# Mutating a minibinder against a Halobacteroidaceae protein

The target is the polymerase/histidinol phosphatase N-terminal domain-containing protein from Halobacteroidaceae, possibly just one domain of it.

Target sequence: MTVDLHLHTTASDGSFTPEEVVNKASELGLQVIAITDHDTINGIEEAKLAALDKDLEIISGIELNTDLPDAEVHILGYYIDYKDIKFKNVLKELRNARYNRIKIMIKRLRNVGILINFNRVCEIAGKGALGRVHLAKAMIESGYVQKVSQAFEEYIGKGCPAYKKRYKLTPIEAIKLIKSVGGIPVLAHPALAKKDSLIPKLVEFGLEGIEVYHSEHDKYNEQYYSALAEEYELIKTGGSDCHGLNKVRTLIGTVEVPKKAIKELQRKHGLALV

Starting binder: MKEEITEIIKEEFPNDIDVHIDLEYGSWEEIEDFLQVQLQQAVEAGDKERREIAASILRGVREIIREEARSAR

All structures and binding outcomes here are computed predictions, not measurements.

## 1. L58M

L58M made predicted binding stronger than in the starting design. This helix 4 position lay against target D13 with either side chain. Elsewhere, binder Q36 gained a hydrogen bond to the backbone of target S12 and binder R73 reached target D70, while binder R51 left target T10. Flexible methionine may have let the binder settle differently. This mutant became the template, the design on which further mutations were made and judged.

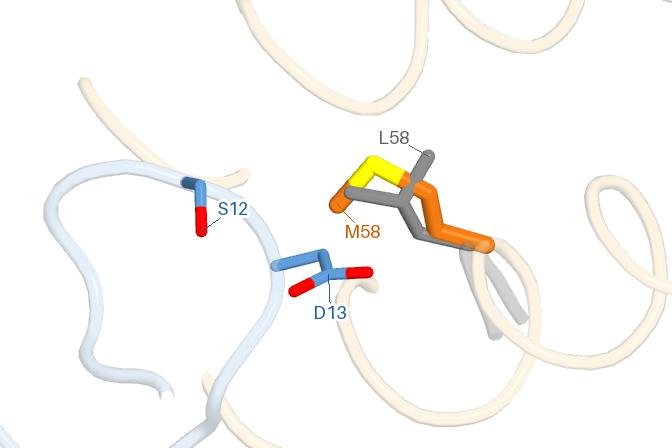
L58M near target S12 and D13, with the old side chain gray, the new one orange and target residues blue. Only one of the repeated predictions is pictured each time, with dashes for its possible hydrogen bonds; some don't hold up in repeat predictions, and the text doesn't count them.

## 2. A69K

With A69K in helix 4, computed binding went up. Alanine had contacted only target A71. Lysine also reached target D70 and E72 and formed a salt bridge with D67, so a long, positive side chain appears to suit this acidic patch. Farther away, binder D18 gained a salt bridge with target K137 and replaced binder H20 as the hydrogen-bond partner of target H134. K69 was kept.

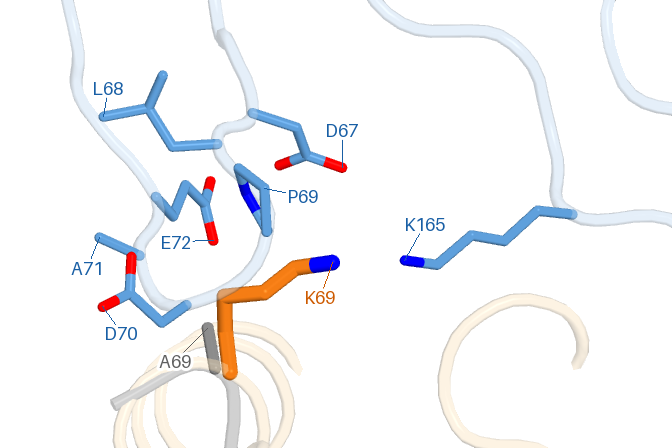
A69K beside target D67, D70, A71 and E72.

## 3. R70H/A72R

The helix 4 pair R70H/A72R was predicted to stabilize the complex. Binder R70 had hydrogen-bonded to the backbone of target L192, but its positive charge sat beside target K194. Histidine, usually neutral, gave up that bond, stayed against K194 and added contact with target A71.

At binder position 72, an alanine that grazed target P69 became an arginine near target K158 and K165, hardly an obvious advantage. Reduced repulsion at position 70 is one possible explanation, but neither mutation was tried alone. Both entered the template.

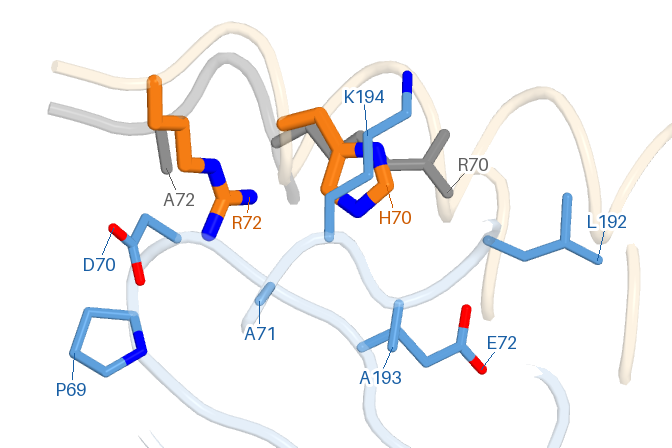
R70H/A72R with target P69, A71, L192 and K194.

## 4. D22A

Predicted binding was stronger with D22A. In helix 2, the aspartate had rested against target V133, which alanine only brushed. Removing a charge from beside a hydrophobic side chain may have lowered the cost of shedding water. Binder E29 also ceased to sit near the similarly charged target D67. A22 was carried forward.

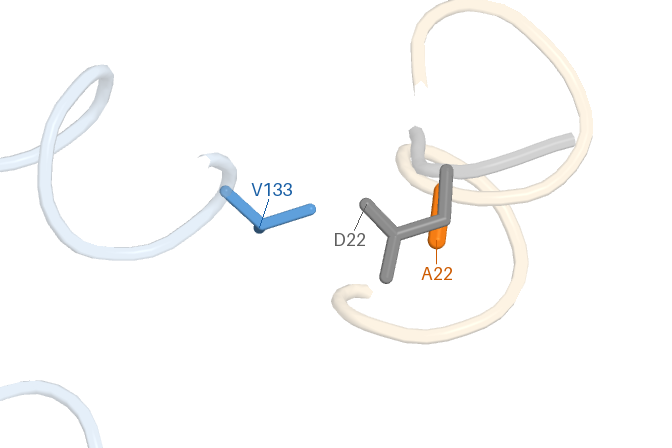
D22A next to target V133.

## 5. D33W

D33W was predicted to impair binding severely. Binder D33, in helix 3, had formed a salt bridge with target R166. The mutant could not be placed reliably on the target, so its contacts are unknown. Lost charge pairing and the bulk of tryptophan are both plausible causes. The template kept D33.

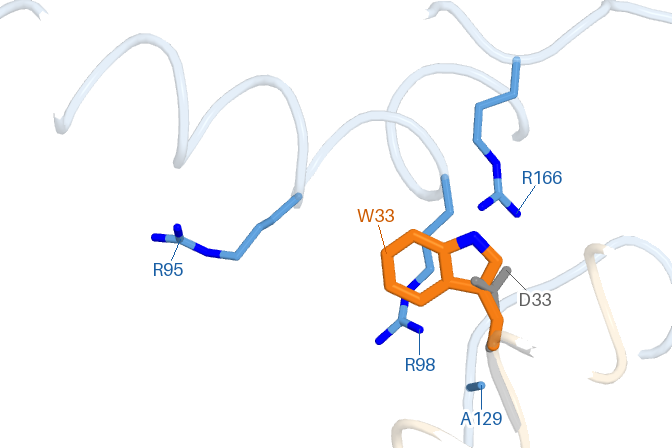
D33W, overlaid on the template's pose, with target R95, R98, A129 and R166.

## 6. R66Q

Computed binding went down with R66Q. The helix 4 arginine had leaned against target L192, whereas the shorter glutamine only skimmed L192 and target E72. No salt bridge was lost, which suggests that arginine's reach and packing surface mattered here. R66 stayed.

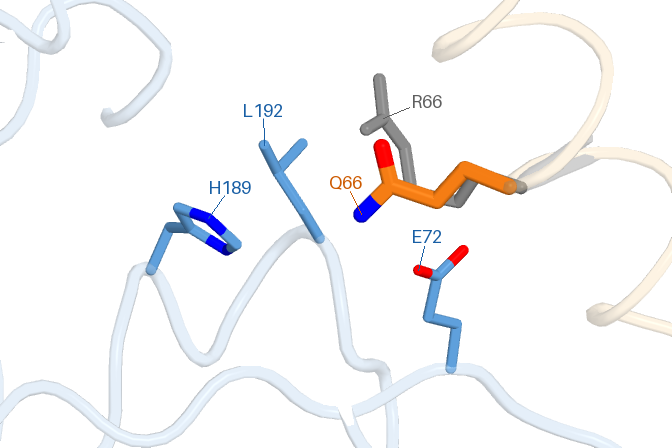
R66Q among target E72, H189 and L192.

## 7. E30R/R73L

For E30R/R73L, predicted binding was much weaker, and the modelled complex was too uncertain to interpret. In the template, helix 3 residue E30 formed salt bridges with target R101 and R132 and a hydrogen bond to the R132 backbone. Arginine would bring a positive charge into that already positive site.

Binder R73, at the C-terminus, had hydrogen-bonded to the backbone of target D70, A193 and K194, and a leucine side chain cannot make hydrogen bonds. Either mutation could have done the damage, and neither was kept.

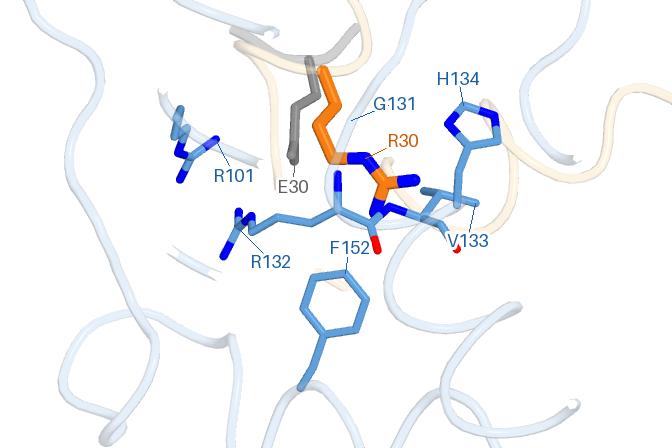
E30R, overlaid on the template's pose, with target R101, R132 and H134.

## 8. E29G/V37S

Together, E29G/V37S were predicted to destabilize the complex greatly. Both positions lie in helix 3. Glycine lost the salt bridge from binder E29 to target K168, leaving only a faint contact with target R166. Binder V37 had covered target G128 and A129, while serine retained only A129.

Both substitutions also shrink the side chain, and glycine tends to weaken helices. Their separate effects could not be told apart, and the template was unchanged.

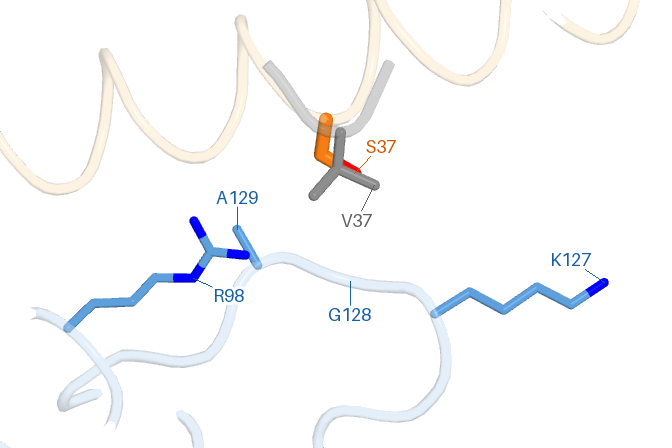
V37S near target R98, K127, G128 and A129.

## 9. E29Y

E29Y alone sent computed binding sharply down. Tyrosine gave up the salt bridge to target K168 and made only glancing contacts with that lysine and target D67, E72 and R166. Neighboring binder E30 also lost its packing and backbone hydrogen bond with target R132. A large neutral ring apparently could not substitute for the negative charge, so E29 remained.

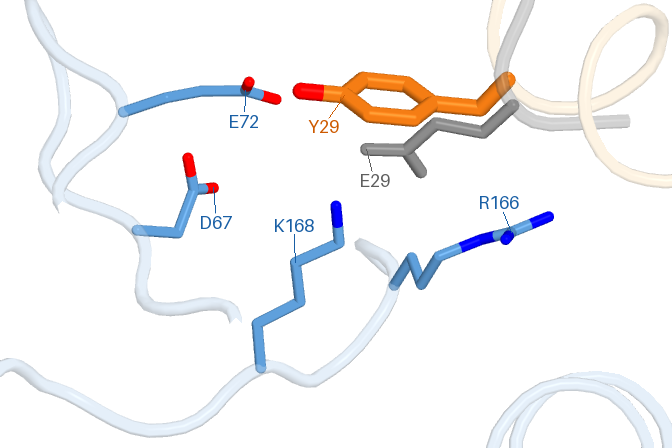
E29Y surrounded by target D67, E72, R166 and K168.

## 10. R51M

R51M left predicted binding essentially unchanged. The helix 4 arginine had made a salt bridge with target E20 and a hydrogen bond to the backbone of target S15. Methionine made neither and sat loosely by target T10, S15 and T17. Binder Q40 lost its hydrogen bond to the T10 backbone as well.

These polar contacts may contribute little overall, although the structures do not show why. The template retained R51.

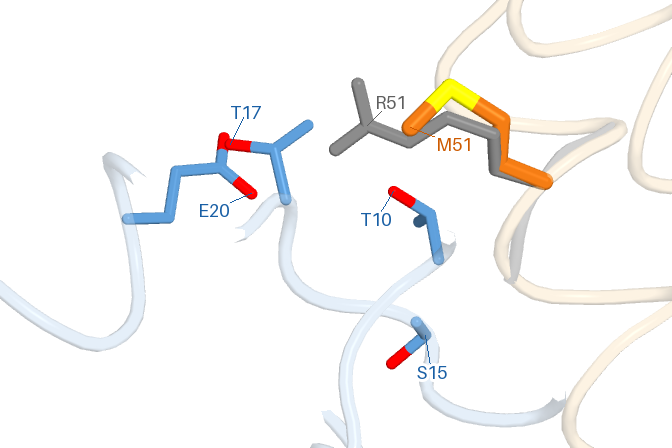
R51M with target T10, S15, T17 and E20.

## 11. E29R

Reversing the charge with E29R was predicted to impair binding greatly. The arginine found new salt bridges to target D67 and E72, but target K168 was now a repulsive neighbor instead of a partner. Binder K69 already paired with D67, so another positive charge there may have offered little.

Glycine (alongside V37S), tyrosine and arginine all removed the K168 salt bridge, and all fared far worse in the predictions. That points to a need for an acid at binder position 29, and the glutamate stayed.

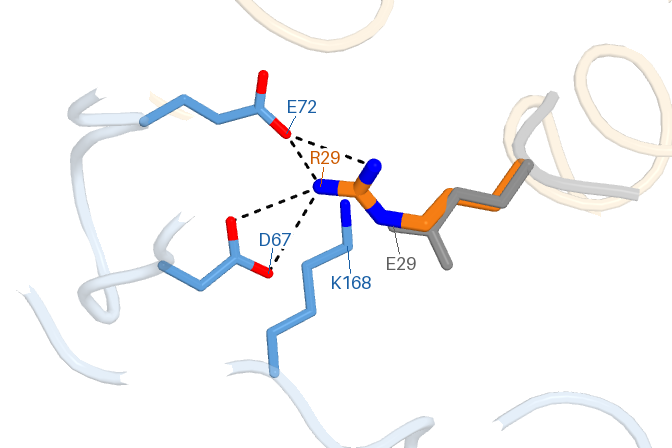
E29R beside target D67, E72 and K168.

## 12. A55L

Predicted binding was weaker with A55L. In helix 4, alanine had fitted against target G14 and S15, while leucine contacted target H243 instead. Binder M58 lost its contact with target D13, although binder Q36 picked up D13 and binder R51 moved against S15. The larger side chain probably disturbed a close fit to this target loop. A55 was retained.

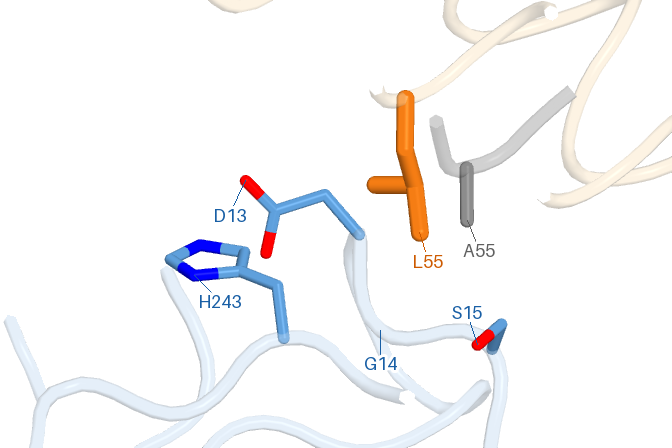
A55L near target D13, G14, S15 and H243.

## 13. R59H/H70R

Computed binding held about steady with R59H/H70R, both in helix 4. Binder R59 had only brushed target H243, L245 and N246, and histidine kept just a light touch on N246. Restoring arginine at position 70 exchanged a hydrogen bond to the backbone of target A193 for one to L192, and brought back the positive charge beside target K194. Binder R73 gained a salt bridge with target D70.

Histidine at position 70 therefore seems dispensable in this combination, though opposing effects could have cancelled. Neither mutation was adopted.

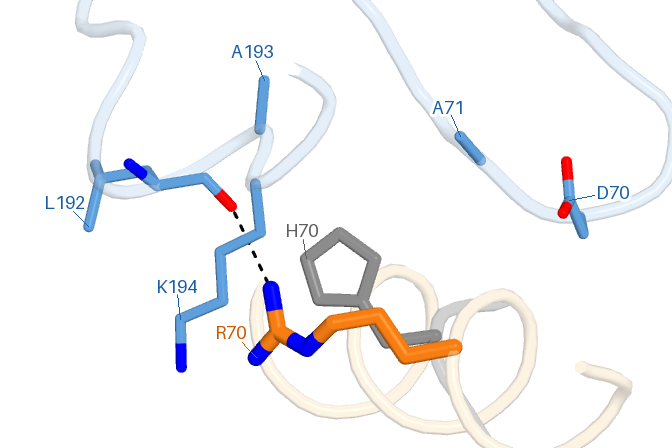
H70R alongside target D70, L192, A193 and K194.

## 14. I65H

I65H was predicted to destabilize the complex substantially. The helix 4 isoleucine had only grazed target E72, and histidine had no consistent contact with the target. So small a change at the interface does not explain the outcome. Isoleucine might instead support the binder's own fold, and it stayed in the template.

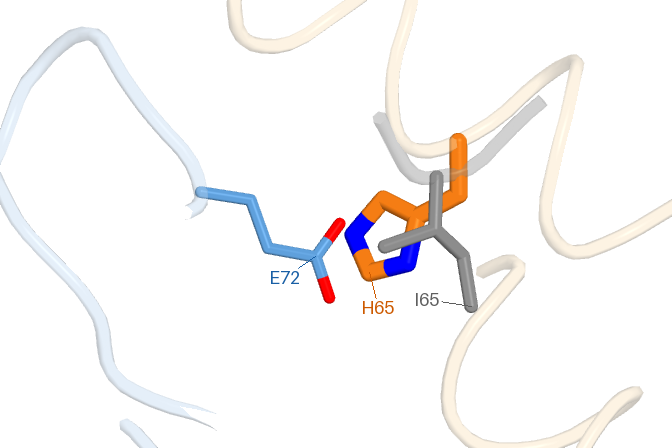
I65H near target E72.

## 15. I21L/F34A

With I21L/F34A, computed binding fell steeply. In helix 2, binder I21 had nestled against target V133 and V148, whereas leucine kept V133 but traded V148 for K137. In helix 3, binder F34 had lightly touched target A129, and alanine lost even that.

Binder D18 also left V133 and binder E30 loosened its hold on target R132, despite a new salt bridge from binder D33 to target R98. Removing the phenyl ring may have opened a cavity within the binder, but the altered packing at position 21 could also be responsible. Both mutations were dropped.

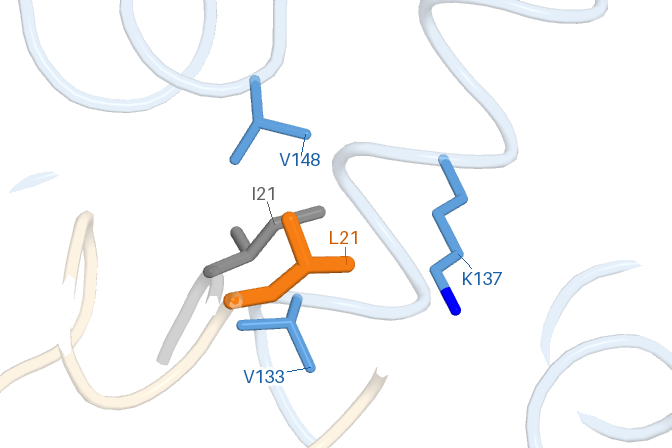
I21L with target V133, K137 and V148.

## The best design and what the target favors

The best design was mutant 4, carrying D22A/L58M/A69K/R70H/A72R. Its predicted binding was much stronger than that of the starting binder, and its interface was modelled with confidence.

Final binder: MKEEITEIIKEEFPNDIDVHIALEYGSWEEIEDFLQVQLQQAVEAGDKERREIAASIMRGVREIIREEKHSRR

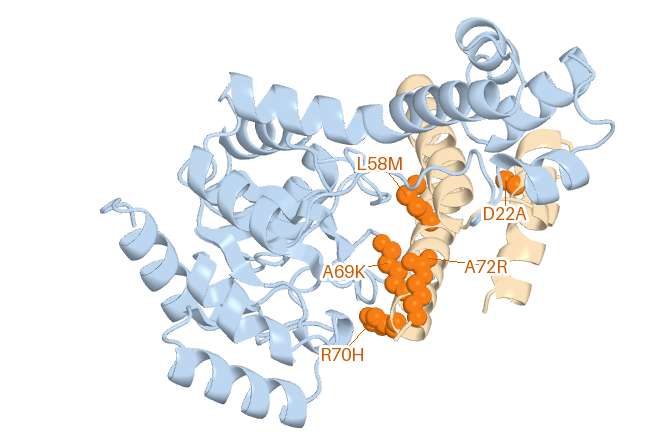
The whole final complex, with the target pale blue, the binder pale orange and side chains that differ from the start as orange spheres.

The predictions favor acidic side chains on binder helix 3: E29 facing target K168, E30 facing R101 and R132, and D33 facing R166. Positions 29 and 33 have support from single mutations, while position 30 was changed only in a pair.

On helix 4, they favor lysine at 69 for the target's acidic patch around D67, a long side chain at 66 against target L192, methionine over leucine at 58, and a small residue at 55 against target G14 and S15. Positions 51, 59 and 70 appear more tolerant, the last two tested together. The terminal R73 is modelled hydrogen-bonding to the target backbone, though its contribution was never isolated.

On helix 2, binder I21 and Y25 cover the hydrophobic surface formed by target V133, V148 and F152, with D18 pairing with target K137. Alanine is preferred to aspartate at position 22.

The predictions argue against removing or reversing the helix 3 acids, adding bulk at 55, or shortening the side chain at 66. They also counsel caution with hydrophobic binder residues such as I65 and possibly F34, which may matter even with very little target contact.